# Substitutions in a minibinder against a bacterial SMI1 / KNR4 family protein

Target, the SMI1 / KNR4 family protein: MLSEKIKNYLIESRLYDDTADEAYQKVMSNLGIDLETPFAQFNLYTNAVTFTGNRAELYNVCWFAINSIYYEQMASMRSVFRLPEEYIPLDSFEGEGGFFYNRNTGEVLELTLGKVYEDFQQGRLKPQWPDFNTFLEWYFDLS

Starting binder and first template: MKFQPYFISTKKYAFFIRLELKDGEFIIRGRAYDKEGLNEFRKERTARVNMTDEEFDDLEFQKRVVAKFVEKIIKEIEK

Backbone model:
Amino acid sequence: MLSEKIKNYLIESRLYDDTADEAYQKVMSNLGIDLETPFAQFNLYTNAVTFTGNRAELYNVCWFAINSIYYEQMASMRSVFRLPEEYIPLDSFEGEGGFFYNRNTGEVLELTLGKVYEDFQQGRLKPQWPDFNTFLEWYFDLS
Amino acid sequence: MKFQPYFISTKKYAFFIRLELKDGEFIIRGRAYDKEGLNEFRKERTARVNMTDEEFDDLEFQKRVVAKFVEKIIKEIEK
Repeated sequence: MLSEKIKNYLIESRLYDDTADEAYQKVMSNLGIDLETPFAQFNLYTNAVTFTGNRAELYNVCWFAINSIYYEQMASMRSVFRLPEEYIPLDSFEGEGGFFYNRNTGEVLELTLGKVYEDFQQGRLKPQWPDFNTFLEWYFDLS
Repeated sequence: MKFQPYFISTKKYAFFIRLELKDGEFIIRGRAYDKEGLNEFRKERTARVNMTDEEFDDLEFQKRVVAKFVEKIIKEIEK
């Protein structure tokens, strides 16, 4: 479940919409993501295309899955970055770094080109956030 | 919608591209890296693009714009 802290922030910021689009629900199903997860609830119940916070602009993944080449981006990044298939991108990777959500564990990983990416390839890097609520609290500076 | 990001790979290069509406203008920016290791920056290019709002919302049109832009960057790298 999306935490009350995150939900209240979204409401106060006028980003929350308590009606879920059927097309957005289809995206979560296509990605194999349970609708009750914090990740799914965040993407289903927000009315923005992107969000501003720490680092890069964060996607509403449902919007990009429908209105962009998100699935092609995901496949390309997996191949080039040698990512396990459970990771999906949460942003454009434009600052030579970006966030990835692990669909199996709910963890969030930040990768950057260079040392961090090399550490990831060598198995020395672990996801920095244990769940999506914790990631969002950091991302929106709410901790 | 403010922007459309692209990650494009070719035989030799990887491209991080952003097509966006900024201050009333459509702008495309791209950075190219050697694909192996992703650790050598080769080229950055920014250009204005003549398009309509409807064309910006058209993914097939976007793809053609991005493809032309990528080709131009490759030609510049390989001169």

All structures and changes in binding described here came from prediction, not experiment.

Trial 1. Y6->L and F16->L, in the binder's first and second strands, together gave a poorer predicted binder. Y6 had rested against target I69, and F16 against target F81 and F93. The variant could not be placed reliably on the target. Two leucines may have covered these hydrophobic residues less well than the rings, but their effects were not separated.

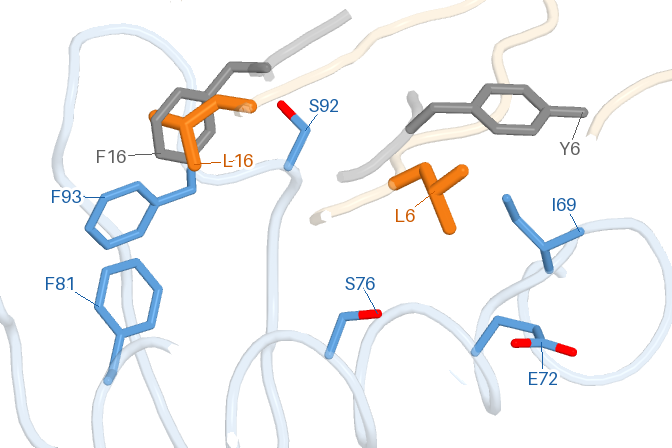
Y6->L and F16->L, with old side chains in gray, new ones in orange, and target residues including I69, F81 and F93 in blue. Throughout, dashed lines are the polar contacts of just the one model drawn; the text follows the consensus of the predictions, so the two can differ.

Trial 2. K63->Y, in the second helix, was disfavored by the calculation. The lysine had formed a salt bridge with target E72, which a bulky, neutral tyrosine could not reproduce. Either charge or shape may have mattered, as no dependable model of the complex emerged.

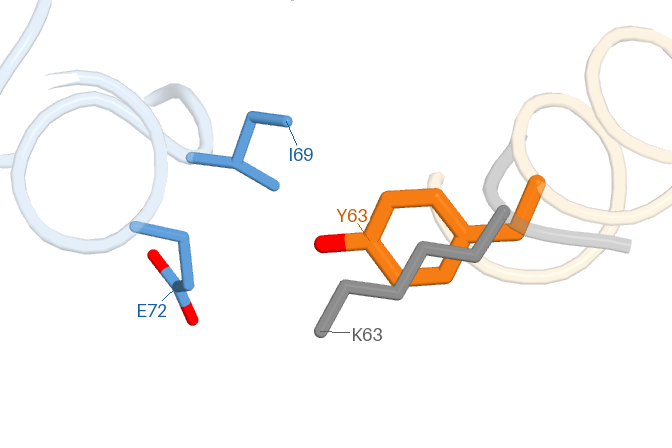
K63->Y beside target I69 and E72.

Trial 3. E55->Q, in the first helix, left the ranking essentially unchanged. Neither residue made lasting contact with the target, so the charge probably mattered little. The template kept E55.

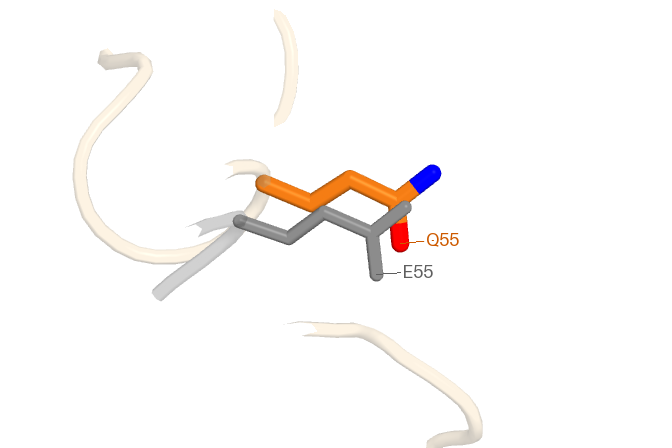
E55->Q, with no target residue near enough to show.

Trial 4. The first-strand pair F3->L and F7->R ranked worse. F3 had lain against target T50 and F64, and F7 against target S76, M77, V80 and F81. The variant's placement was uncertain. Putting a charge into the largely nonpolar site around F7 was a plausible cost, although losing the F3 ring could also have contributed.

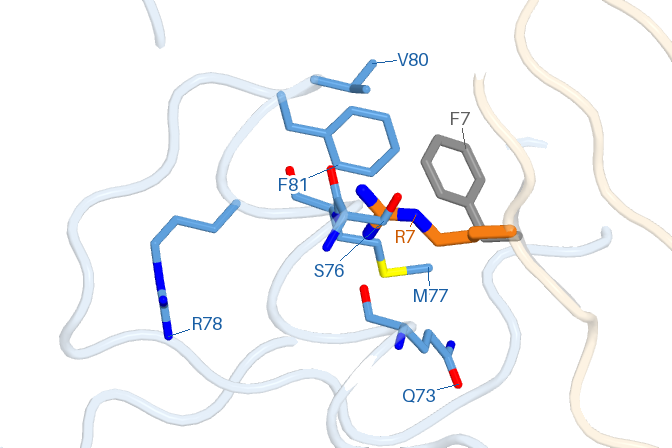
F7->R, overlaid on the template's pose, near target S76, M77, V80 and F81.

Trial 5. The calculation disfavored Y6->V combined with R18->W. On the second strand, R18 had formed salt bridges with target E57 and E94, an acidic pair that tryptophan could not neutralize. Valine also offered less reach toward target I69 than tyrosine. With no trustworthy bound structure, neither explanation could be singled out.

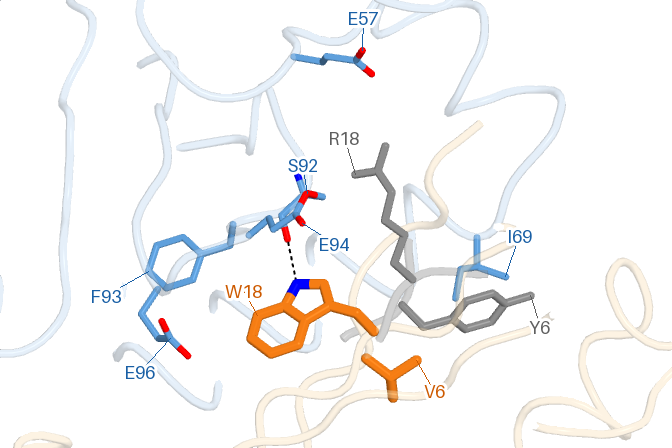
Y6->V and R18->W with target I69, E57 and E94.

Trial 6. Y33->E, in the third strand, ranked about level with the template. The tyrosine's hydrogen bond to target E96 disappeared, while contact with target L113 remained. Binder R31 exchanged its salt bridge with target E96 for a hydrogen bond to the backbone of target F93, and binder L38 left target V80 and F81. The new bond may have partly offset these losses. The substitution was not kept.

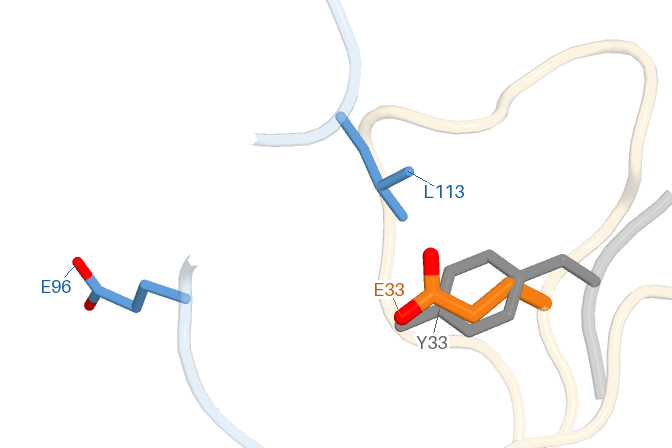
Y33->E beside target E96 and L113.

Trial 7. L38->M, in a loop, together with K63->M made a poorer predicted binder. L38 had nestled against target V80, F81 and L113. Methionine preserved hydrophobicity there but added flexibility, and at position 63 it removed the charge that paired with target E72. Either could have hurt, and the modelled complex was too uncertain to say which.

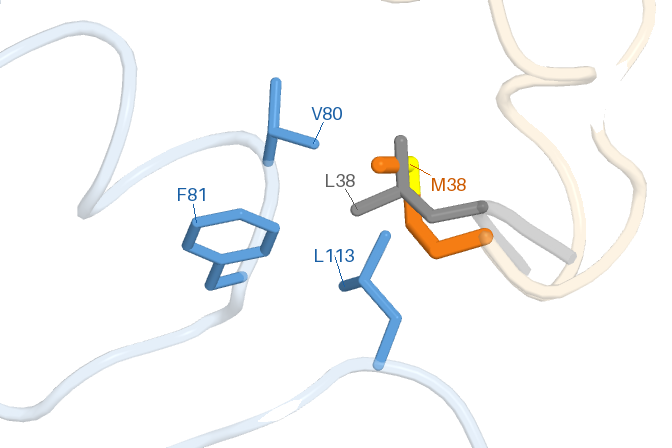
L38->M near target V80, F81 and L113.

Trial 8. M1->I, at the binder's N-terminus, made no appreciable difference to the ranking. Methionine had no persistent partner, and isoleucine only grazed target V49 and T50, presumably burying too little surface to matter. The template stayed as it was.

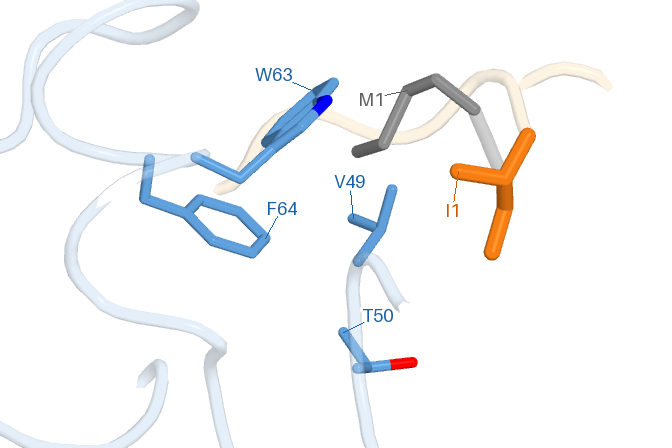
M1->I near target V49, T50, W63 and F64.

Trial 9. S9->A, in the first strand, was favored by the calculation and entered the template. Both residues only brushed target S76 and V80, and binder F16 lost its contact with target F81, so the contacts did not explain the gain. Removing a hydroxyl beside the nonpolar valine may have helped.

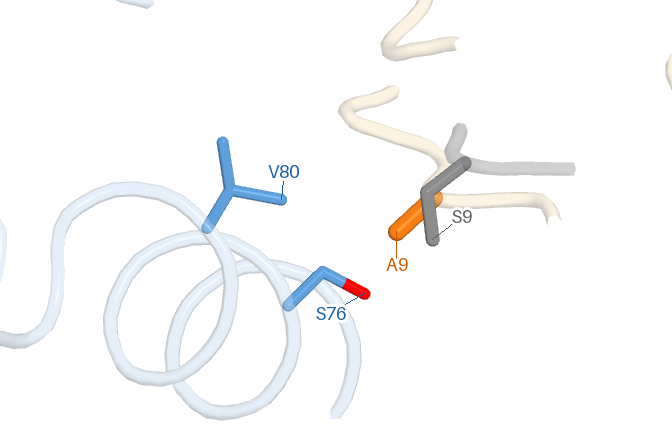
S9->A beside target S76 and V80.

Trial 10. K63->T ranked far worse than the new template. The lysine had lain along target I69 while pairing with target E72, whereas the variant found no convincing placement. A short, β-branched threonine probably reached neither partner well, and it is also a poor helix former.

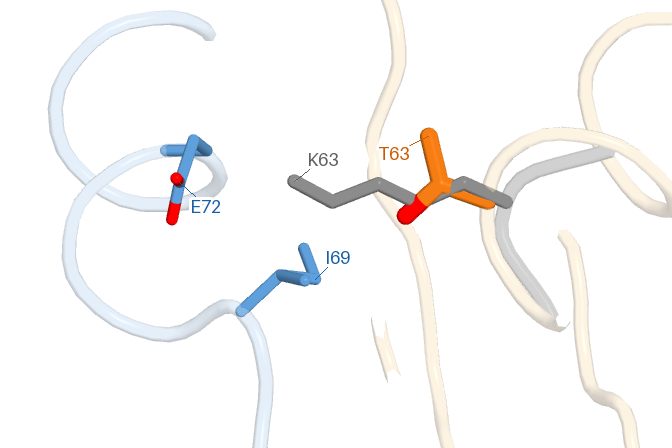
K63->T with target I69 and E72.

Trial 11. M1->P with I73->V produced a better predicted binder, and both were carried forward. Unlike methionine, the proline settled against target V49 and W63, a nonpolar surface suited to its compact ring. Position 73, in the second helix, stayed out of the interface. Binder F3, P5 and F16 gained contacts with target Y59, Y70 and F81, respectively, while binder P5, F7 and L59 lost those with target S92, F81 and S68. The proline's contribution was not isolated.

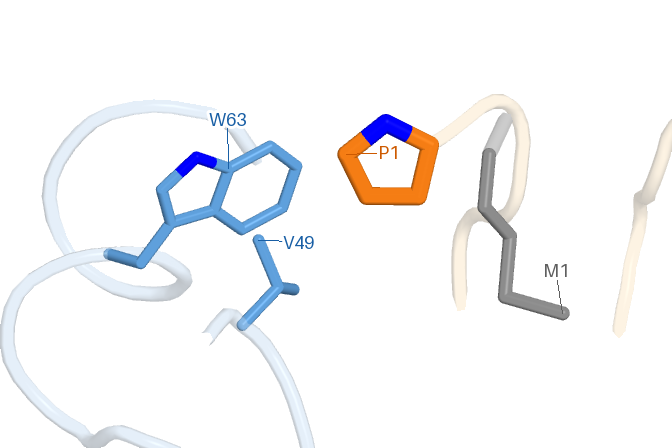
M1->P beside target V49 and W63.

Trial 12. F16->I and K63->Q together ranked better and gave the next template. Isoleucine, a good strand former, kept contact with target F93 and traded target F81 for E94, while binder F7 regained target F81. Glutamine lay against target I69 as lysine had. The salt bridge to target E72 was already absent from the preceding template, which may explain why losing the charge was tolerated here.

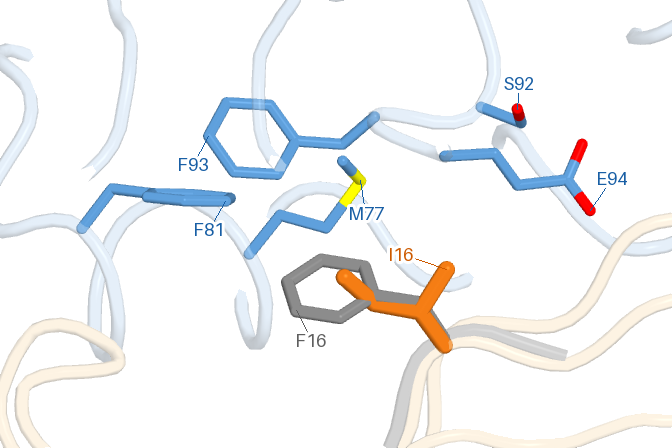
F16->I among target F81, F93 and E94.

Trial 13. The calculation favored the loop substitution E36->R, which joined the template. It replaced a salt bridge to target R82 with two neighboring positive charges, so the local chemistry did not account for the result. The benefit may have been indirect: binder F7 gained contact with target Q73 and a hydrogen bond from its backbone to target S76, and binder P5 returned to target S92. However, binder F3, P5 and Y33 lost contact with target Y59, Y70 and L113, respectively.

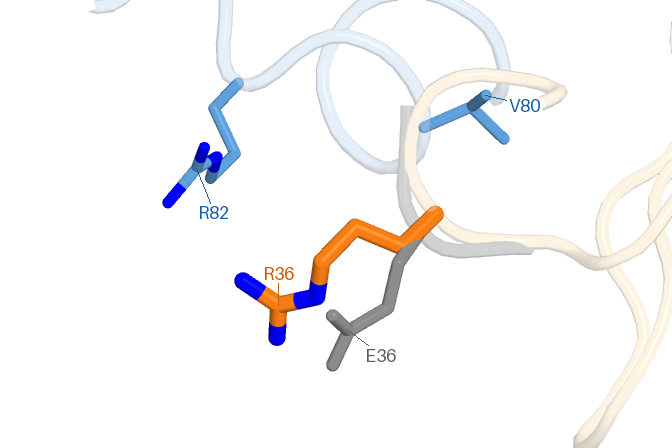
E36->R near target V80 and R82.

Trial 14. Q4->M, in the first strand, gave a much poorer predicted binder. Glutamine had hydrogen-bonded to the backbone of target N67 and touched target S68. Methionine instead lodged among target Y59, I69, Y70 and Q73, and the binder shifted. Binder R18 gained hydrogen bonds to the target backbone, but binder F3 left target T50 and F64, and binder P5 left target Y59. Displacing the strand apparently cost more than the new contacts returned.

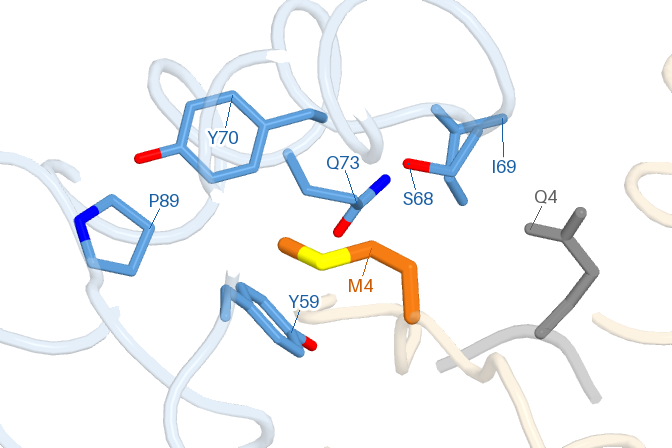
Q4->M, with the old binder overlaid on the new pose, among target Y59, I69, Y70 and Q73.

Trial 15. The loop substitutions K12->R and E40->L were strongly disfavored by the calculation. Neither original residue had consistently touched the target, and the variant could not be positioned with confidence. The contacts therefore offered no explanation.

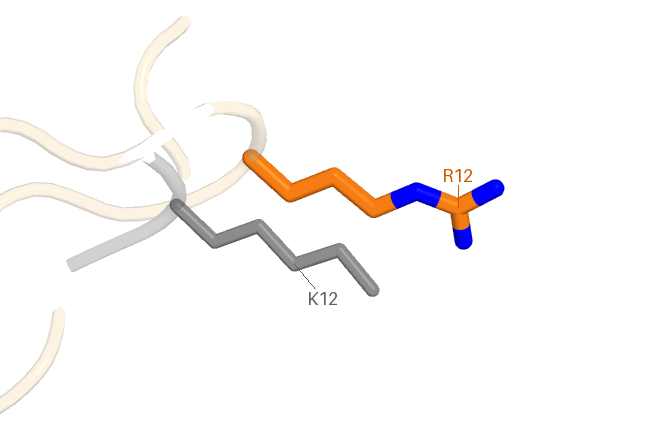
K12->R, with no target residue within drawing range.

Trial 16. I16->W ranked far worse. Tryptophan kept the contacts with target F93 and E94 and added a hydrogen bond to the F93 backbone, while binder R29 gained a salt bridge to target E94. Yet binder F7 lost target Q73 and F93, and the backbone hydrogen bond between binder G37 and target V80 broke. The large indole seemingly made its own contacts at its neighbors' expense.

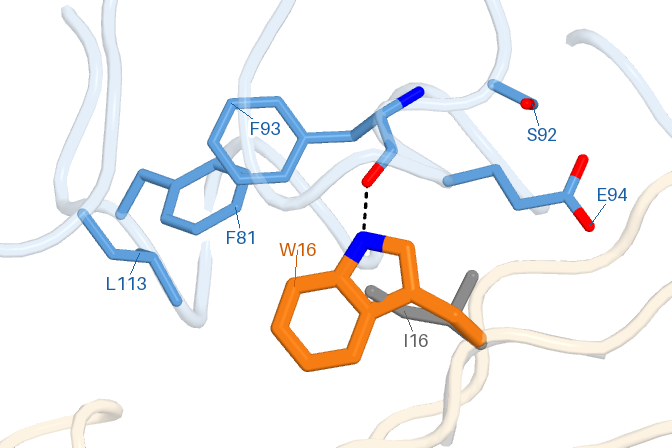
I16->W among target F81, F93, E94 and L113.

Trial 17. L38->Y with Q63->R yielded a poorer predicted binder. Leucine had occupied the hydrophobic patch of target V80, F81, F93 and L113. Tyrosine lay instead by target G114 and hydrogen-bonded to target E118, while arginine gave up target I69 for a salt bridge with E72. Binder F7 and G37 suffered the same losses as in trial 16, suggesting that the new polar bonds did not repay the disturbed packing.

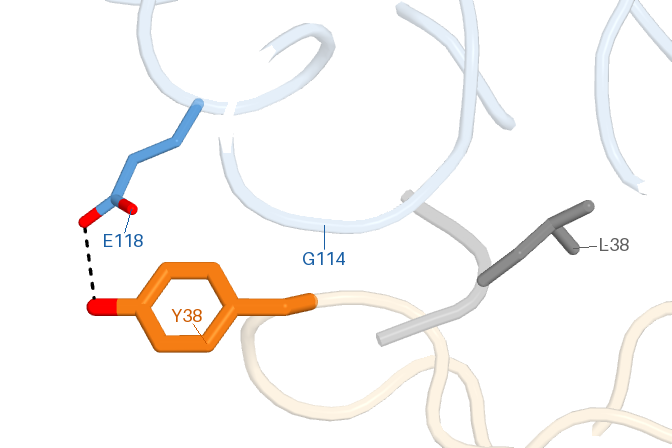
L38->Y, with the old binder overlaid on the new pose, beside target G114 and E118.

Trial 18. Q4->M with V70->I ranked better, and both were kept. Methionine again gave up the hydrogen bond to target N67, but this time lay against target W63 and S68. Binder I8 gained target I69, binder A9 took over from F7 the backbone hydrogen bond to target S76, and binder F3 lost target F64. Position 70, in the second helix, had no stable target contact before or after. Since Q4->M alone had ranked far worse on the same template, V70->I made the difference, perhaps by altering packing within the binder.

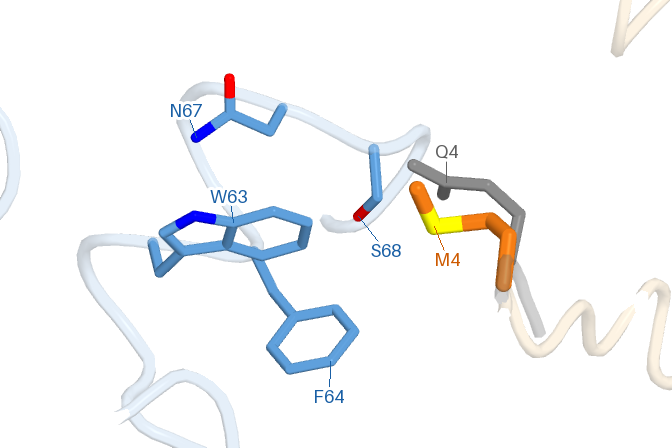
Q4->M near target W63, F64, N67 and S68.

The design from trial 18 was the best overall, ranking far better than the start with a confidently predicted interface. It carried M1->P, Q4->M, S9->A, F16->I, E36->R, K63->Q, V70->I and I73->V.

Final binder: PKFMPYFIATKKYAFIIRLELKDGEFIIRGRAYDKRGLNEFRKERTARVNMTDEEFDDLEFQQRVVAKFIEKVIKEIEK

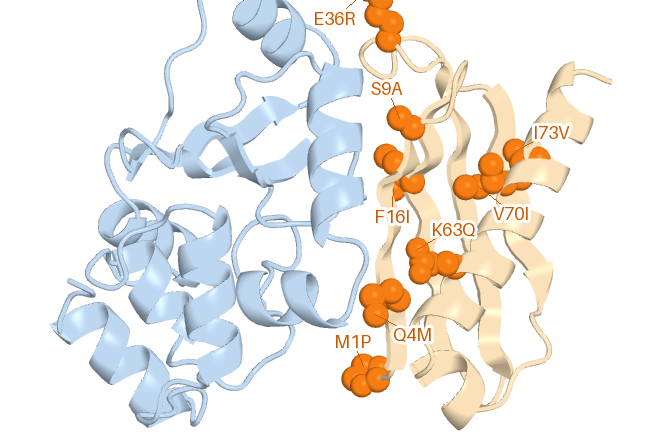
The final complex, with the target in pale blue, the binder in pale orange, and side chains that differ from the start as orange spheres.

Against this target, the predictions favored a largely nonpolar first strand. Binder F3, M4 and P5 covered target T50, W63, Y59 and F64, binder Y6 and I8 met target I69, and the aromatic F7 sat against target M77, V80, F81 and F93, with a small alanine nearby at position 9. Medium-sized hydrophobic residues at binder positions 16 and 38 completed the packing around target F93. Polar contacts came from a positive R18 facing target E57 and E94, the replaceable Y33 facing target E96, and the backbones of A9 and G37. At position 63, lysine or glutamine lying along target I69 was acceptable. Arginine was preferred to glutamate at 36, and methionine at 4 was favored only alongside isoleucine at 70.

The predictions argued against tryptophan at binder position 16 and tyrosine or threonine at 63. Less certainly, because these were tested in pairs, they argued against a charge at 7, tryptophan at 18 and tyrosine at 38. Variants that added a hydrogen bond or salt bridge while pulling F7 and G37 from their partners were disfavored.